Mutating a minibinder against a Tardiphaga DUF6894 protein

A lone tyrosine, set on a helix near an acidic loop, marks the binding site on our target, a DUF6894 domain-containing protein from an unclassified Tardiphaga. We follow an 84-residue minibinder against it, comparing each mutant with the current lead, the best design so far. All structures and binding outcomes here come from computational models, and none is measured.

The target sequence, possibly one domain of the protein: MPLFYFHLVAARATVLDEDGIRLADREKALAYARDLMDELARSVKTTGSVIVVENDDDGEMFEVPPLGPSH

The starting binder, our first lead: MERVYIVEVDGKEYRVETLLQVAFILYKAWRRKGLRLVAINEDENGIIEIYTASEDSEEVLEKAEDFGRFETVEEAIRYLESLQ

Here is the predicted structure of the unmutated complex.
């Protein structure tokens, strides 16, 4: 299973993930990051932050922002 | 007004200045390692020290002298918010 890293990135509030977690595929990694960001957004202000997902196997990276209000 | 937090997860320390960073570290630790017990202390310089464990640990209990211990990340974050 690929190794995915999940980094918090904001203007002055970056946290690098040094360990990562093995997940089956990109869809699982996206769901993991979405759930984590949703949990954060319920607890603290997440405006201006993203979770950067990094696939160690192929070097692919993508961003998961907080969800805005519906509509 | 910024506070300084030192979050210890599984022997690693993170020095951060926002609750967003603290919450991120704690929720990740919980999801990956089951580290749901959170002990909070304040050092002599006003730095907030945050420790994690998977279950009751005498070492973590000793470090939680000033502010206490929390059984969920949510409770720990709400406590930290109350300090602001």
């Amino acid at each position: 299973m690929p190794l995915f890293y999940f980094h918090l990135v904001a203007a002055r509030a970056t946290v690098l993930d040094e360990d990562g977690i093995r997940l089956a595929d990109r869809e699982k990694a996206l769901a993991y990051a979405r759930d984590l960001m949703d949990e954060l957004a319920r607890s603290v202000k997440t405006t201006g932050s993203v979770i950067v997902v990094e696939n160690d196997d192929d070097g692919e990276m993508f961003e998961v922002p907080p969800l805005g209000p519906s509509h | 007004m910024e506070r300084v937090y030192i979050v210890e997860v599984d022997g690693k320390e993170y020095r951060v200045e926002t609750l967003l960073q603290v919450a991120f570290i704690l929720y990740k630790a919980w999801r990956r390692k089951g580290l749901r017990l959170v002990a909070i202390n304040e050092d002599e310089n006003g730095i907030i020290e945050i420790y994690t464990a998977s279950e009751d640990s005498e070492e973590v209990l000793e470090k939680a002298e000033d502010f206490g211990r929390f059984e969920t990340v949510e409770e720990a974050i709400r406590y930290l918010e109350s300090l602001q």

The binder's first helix supplies most of the interface. Its F24 lies against the target's H7, L8, V15, L36, L40 and I51, while its K28 and R32 form salt bridges with the target's D17. Every mutation below is in the binder.

The L20A mutant is built from the current lead and is predicted to be the weaker binder. Leucine, on the first helix, rests against the target's L8 and V44, whereas alanine only grazes that area. Binder Q21 also loses its hydrogen bond to the target's T14 backbone. This hydrophobic patch probably needs more than a methyl group to cover it.

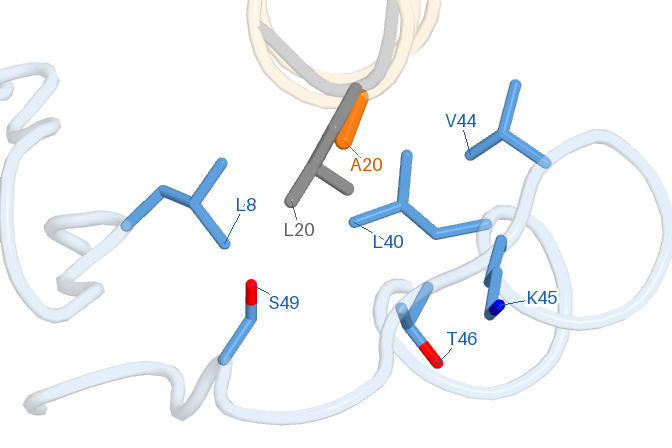
L20A near target L8, L40 and V44, with the old side chain gray, the new one orange and target residues blue. Dashes in these pictures mark polar contacts in a single prediction; the text counts only contacts that most of the models share.

Relative to the current lead, Y27K makes the modelled interaction neither stronger nor weaker. The first-helix tyrosine lies along the target's E39 and hydrogen-bonds to its S43. Lysine gives up that bond and rests on E39 and L40, while binder R31 gains a salt bridge to target D35, perhaps in compensation.

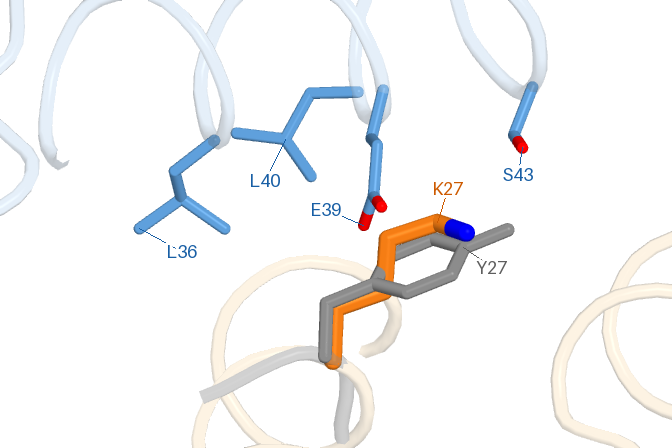
Y27K with target L36, E39, L40 and S43.

With A23V, predicted binding stays where it was. The slightly larger side chain on the first helix trades the target's V44 for L40, and binder L19 picks up V44. Hydrophobic contact seems mostly to be redistributed.

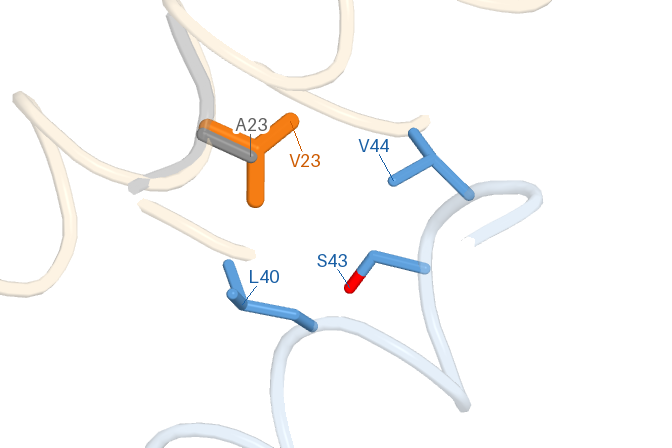
A23V beside target L40, S43 and V44.

Once I77H is introduced, the design is expected to bind more weakly. Isoleucine, on the third helix, touches the target's S43, and histidine touches V44 as well. However, binder Y27 loses its packing against S43, and binder R31 against target D35. The polar ring may suit this spot less well despite its added contact.

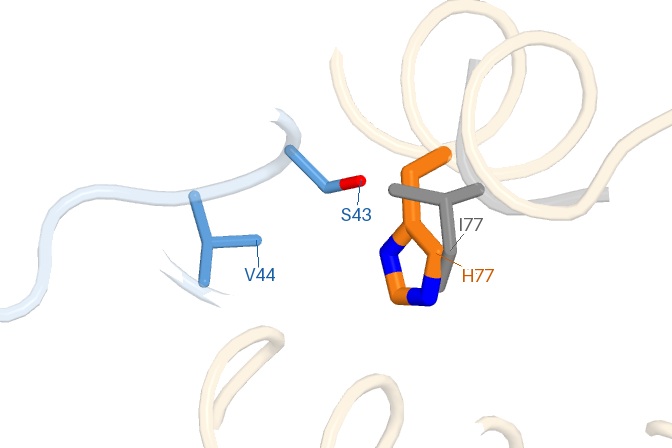
I77H next to target S43 and V44.

Should R32E be made, recognition of the target is predicted to improve. Arginine, on the first helix, pairs with the target's D17, touches its G20 and I21, and hydrogen-bonds to its Y32. Glutamate keeps the hydrogen bond and leans on that tyrosine, while binder R31 gains a hydrogen bond to the target's D35 backbone. Those gains may help, but replacing a salt bridge with a negative charge near D17 would normally hurt, so the contacts explain this poorly. R32E is carried forward in the current lead.

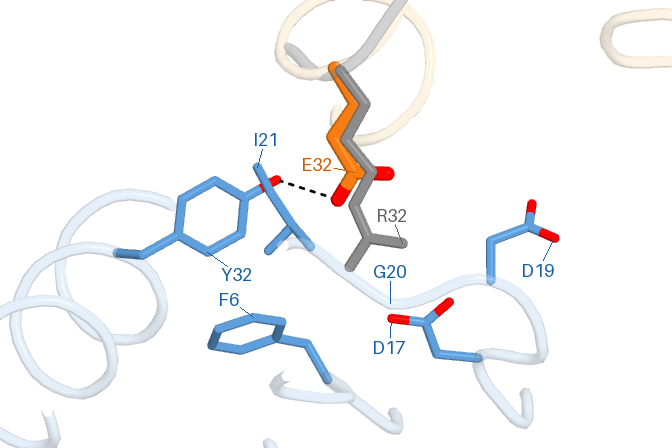
R32E among target D17, G20, I21 and Y32.

What R3K produces is unaltered predicted binding. Neither side chain at this loop position keeps in contact with the target, and the charge is conserved.

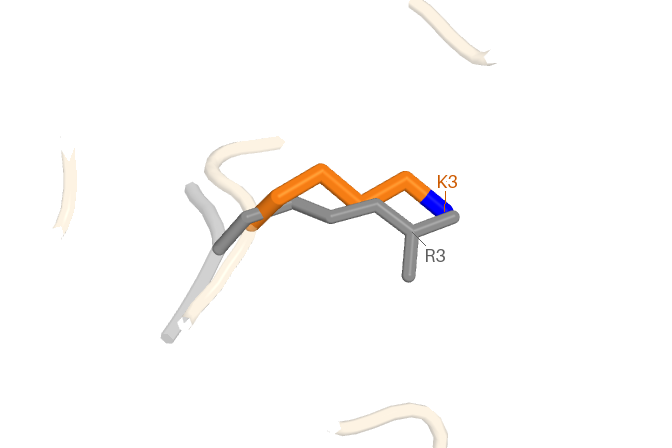
R3K, with no target residue near enough to draw.

The K28L mutant comes out neither stronger nor weaker in the model. Leucine still touches the target's D17 but gives up lysine's salt bridge to it and the contact with target L36. Binder R31 gains a salt bridge to target D35, while several hydrogen bonds elsewhere disappear. The charge at position 28 appears dispensable.

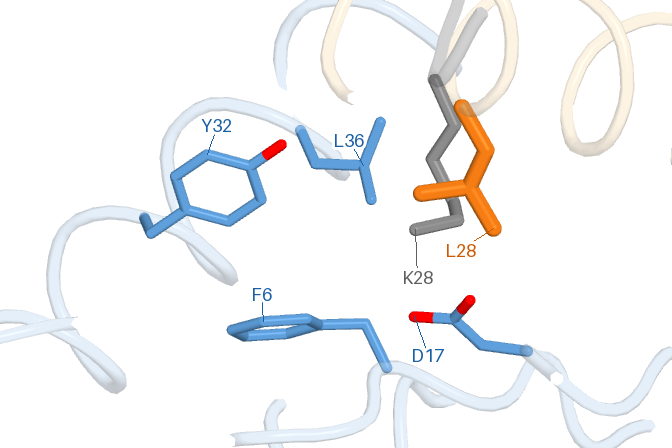
K28L with target D17, Y32 and L36.

Against the current lead, Y14H leaves the computed interaction about as strong. Tyrosine, on the binder's second strand, touches the target's V15, and the smaller histidine makes no lasting contact. That touch probably contributes little.

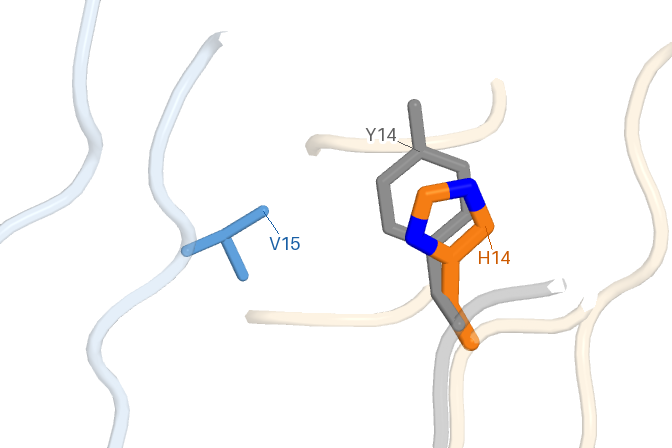
Y14H near target V15.

When it comes to A23K, predicted binding holds steady. In place of alanine's contact with target V44, lysine reaches L40, forms a salt bridge with E39, and hydrogen-bonds to S43 and the E39 backbone. Meanwhile binder Y27 loses its hold on S43, and binder F24 on target L36, so the gains may be cancelled.

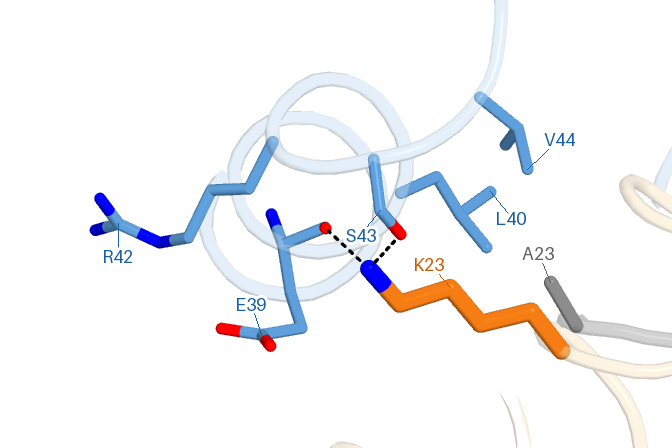
A23K with target E39, L40, S43 and V44.

With I25K in place, the design is modelled as a weaker binder. Both side chains reach from the first helix to the target's V15, but lysine brings a flexible, charged group to a hydrophobic contact, probably a poorer match. Binder Q21 also loses its bond to target T14, and binder K12 its salt bridge to target E18.

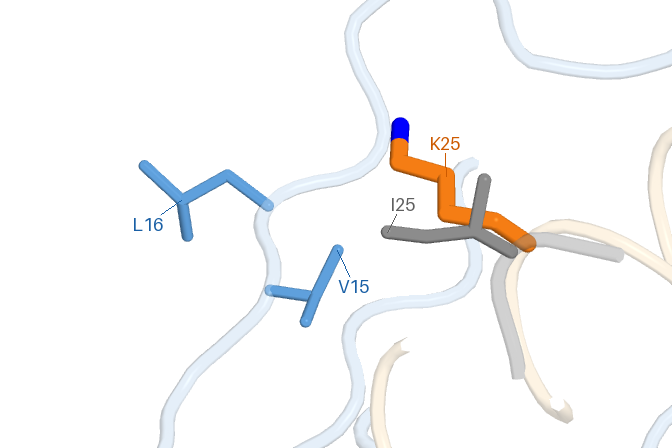
I25K beside target V15 and L16.

If F24M is made, recognition is expected to continue much as before. Methionine keeps the target's L8, L36 and L40 while letting go of H7, V15 and I51. A flexible hydrophobic side chain that still reaches the leucines seems to suffice.

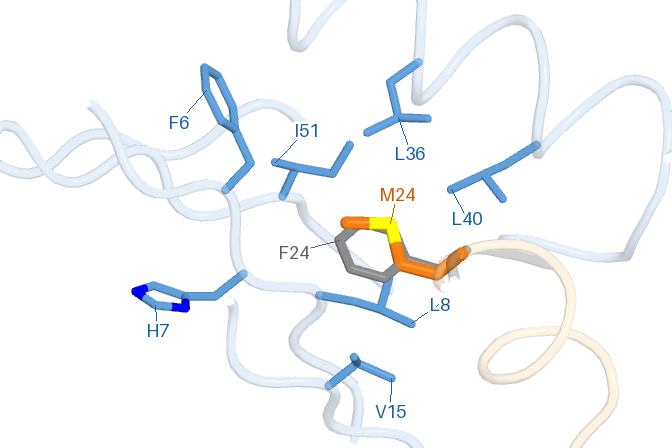
F24M among target H7, L8, V15, L36, L40 and I51.

K33F yields essentially unchanged predicted binding. This loop lysine only brushes the target's D19, and phenylalanine finds no regular partner, so there is probably little to lose here.

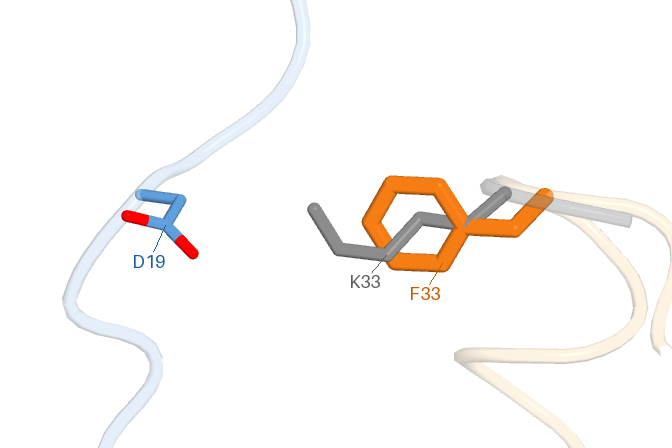
K33F near target D19.

Built from the current lead, I25S is predicted to be the weaker binder. Small, polar serine scarcely reaches the target's V15, against which isoleucine sits snugly. Together with I25K, this suggests that the position needs both bulk and hydrophobic character.

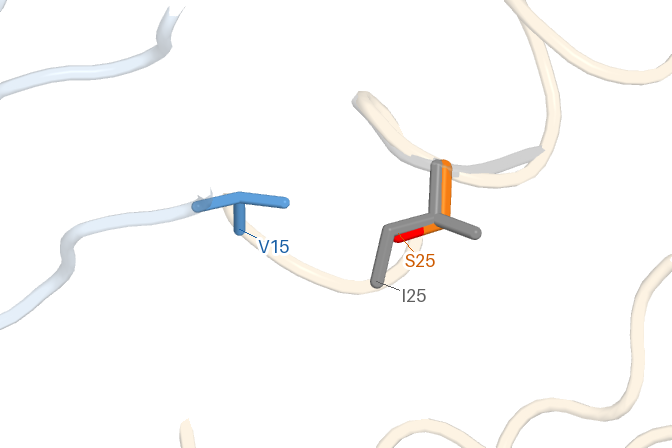
I25S facing target V15.

Y27K, now on the lead carrying R32E, makes the modelled interaction neither stronger nor weaker. This time lysine forms a salt bridge with the target's E39, plausibly an even trade for tyrosine's hydrogen bond to S43.

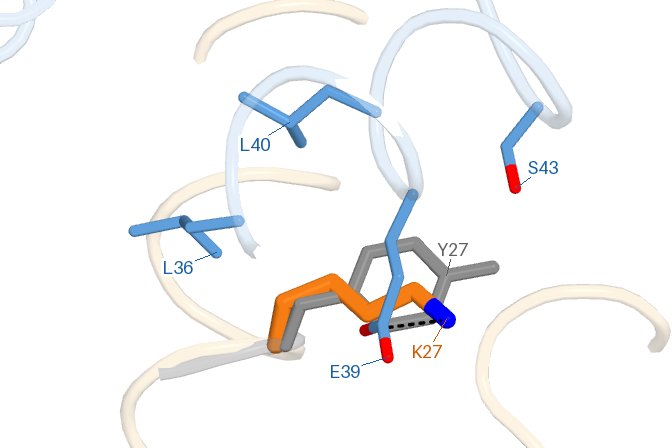
Y27K in the R32E background, with target L36, E39, L40 and S43.

As for Y27T, computed binding stays level. Threonine touches the target's L36 and E39, with neither the S43 hydrogen bond nor a salt bridge. No particular polar bond seems required at position 27, although all the residues tried keep contact with E39.

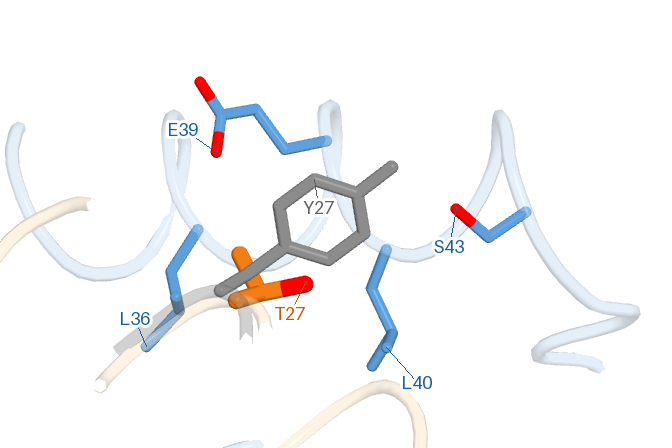
Y27T with target L36, E39, L40 and S43.

Once K28V is introduced, the design is expected to bind less tightly. Valine loses the target's D17 altogether and only skims L36. Since leucine is tolerated, lost charge alone is an unlikely cause. Valine's shorter reach, or the poor fit of a beta-branched residue in a helix, is more plausible.

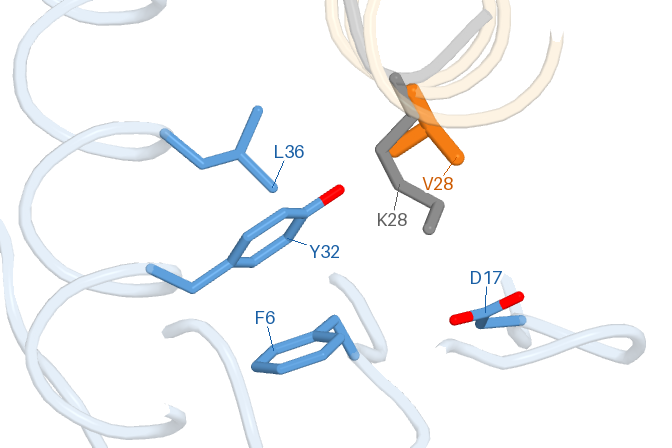
K28V with target D17, Y32 and L36.

Should K28Y be made, predicted recognition remains about the same. Tyrosine replaces the salt bridge to the target's D17 with a hydrogen bond, and rests against both D17 and target I21. Like lysine and leucine, it is long enough to reach the aspartate.

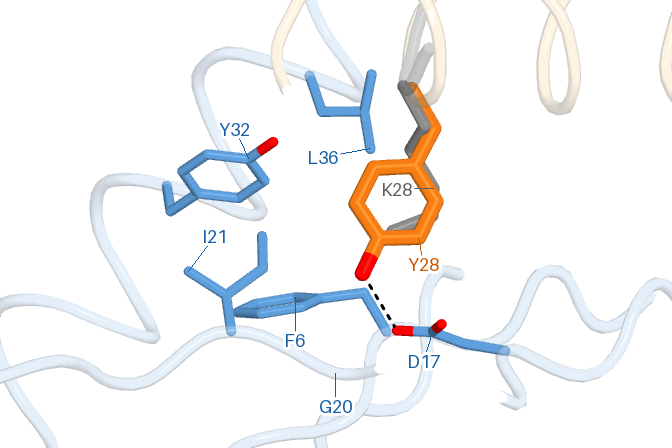
K28Y with target D17, I21, Y32 and L36.

What E81K produces is tighter predicted binding. Glutamate, on the third helix, hardly meets the target's S43 and V44, whereas lysine hydrogen-bonds to the S43 backbone. Lysine can donate to a carbonyl oxygen, which a charged glutamate cannot, and its charge may also suit this acidic target. Binder E32 gains contact with target I21 too. E81K joins R32E in the current lead.

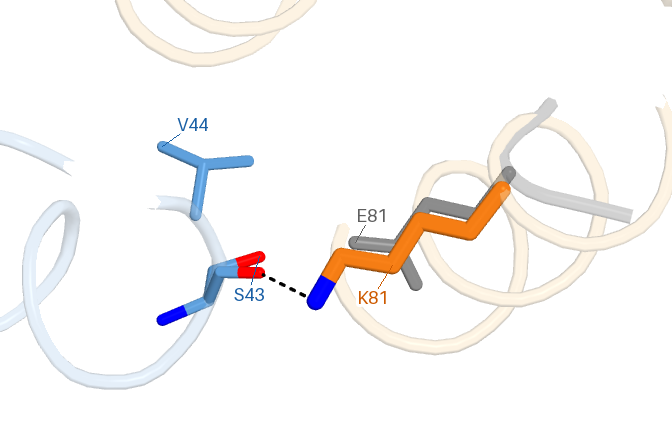
E81K beside target S43 and V44.

The E32R mutant, built from that lead, is predicted to be the weaker binder. Restoring arginine brings back the salt bridge to the target's D17 and the contact with its G20, while keeping those with its I21 and Y32. The contacts do not account for the decline, but the preference for glutamate now holds with or without E81K.

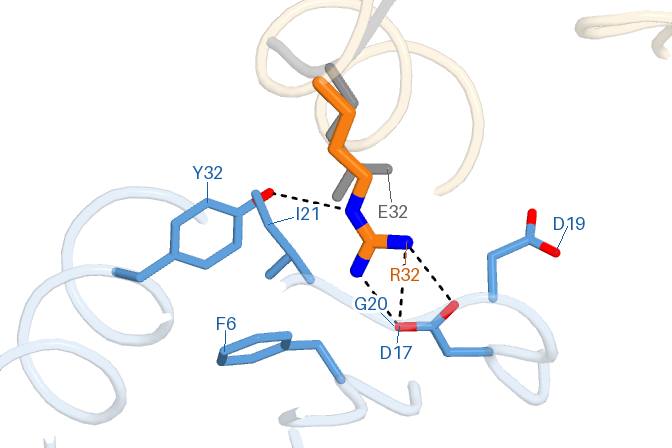
E32R among target D17, G20, I21 and Y32.

The best design overall is R32E+E81K. It is predicted to bind far better than the starting binder, and its interface is modelled with confidence.

Its sequence: MERVYIVEVDGKEYRVETLLQVAFILYKAWREKGLRLVAINEDENGIIEIYTASEDSEEVLEKAEDFGRFETVEEAIRYLKSLQ

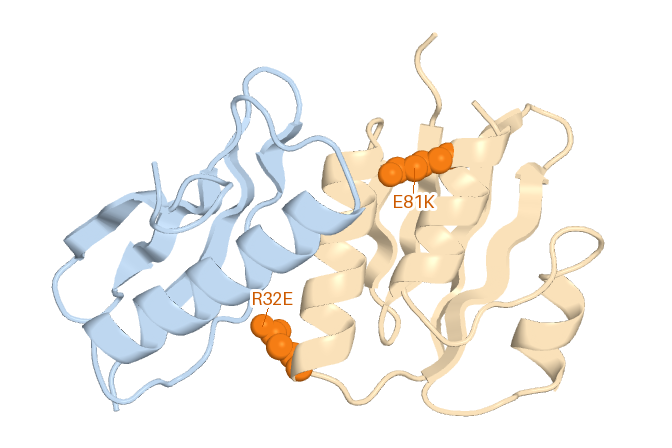
The final complex, with the target pale blue, the binder pale orange and the side chains of R32E+E81K as orange spheres.

For this target, the predictions favor a helix with a well-filled hydrophobic face. That means leucine at binder position 20 against target L8, isoleucine at 25 against target V15, and phenylalanine or methionine at 24 against the target's L8, L36 and L40. Position 28 does best with a side chain that reaches target D17, whether lysine, leucine or tyrosine. Glutamate is preferred at 32, beside the target's Y32, and isoleucine at 77 and lysine at 81 suit the region around target S43. Binder Q21 and R31 make polar contacts in the best design but remain untested, while positions 3, 14, 23, 27 and 33 tolerate the changes tried.

The models argue against alanine at 20, lysine or serine at 25, valine at 28, arginine at 32 and histidine at 77. They also caution against judging a design by its salt bridges, since adding one to this acidic surface need not improve predicted binding.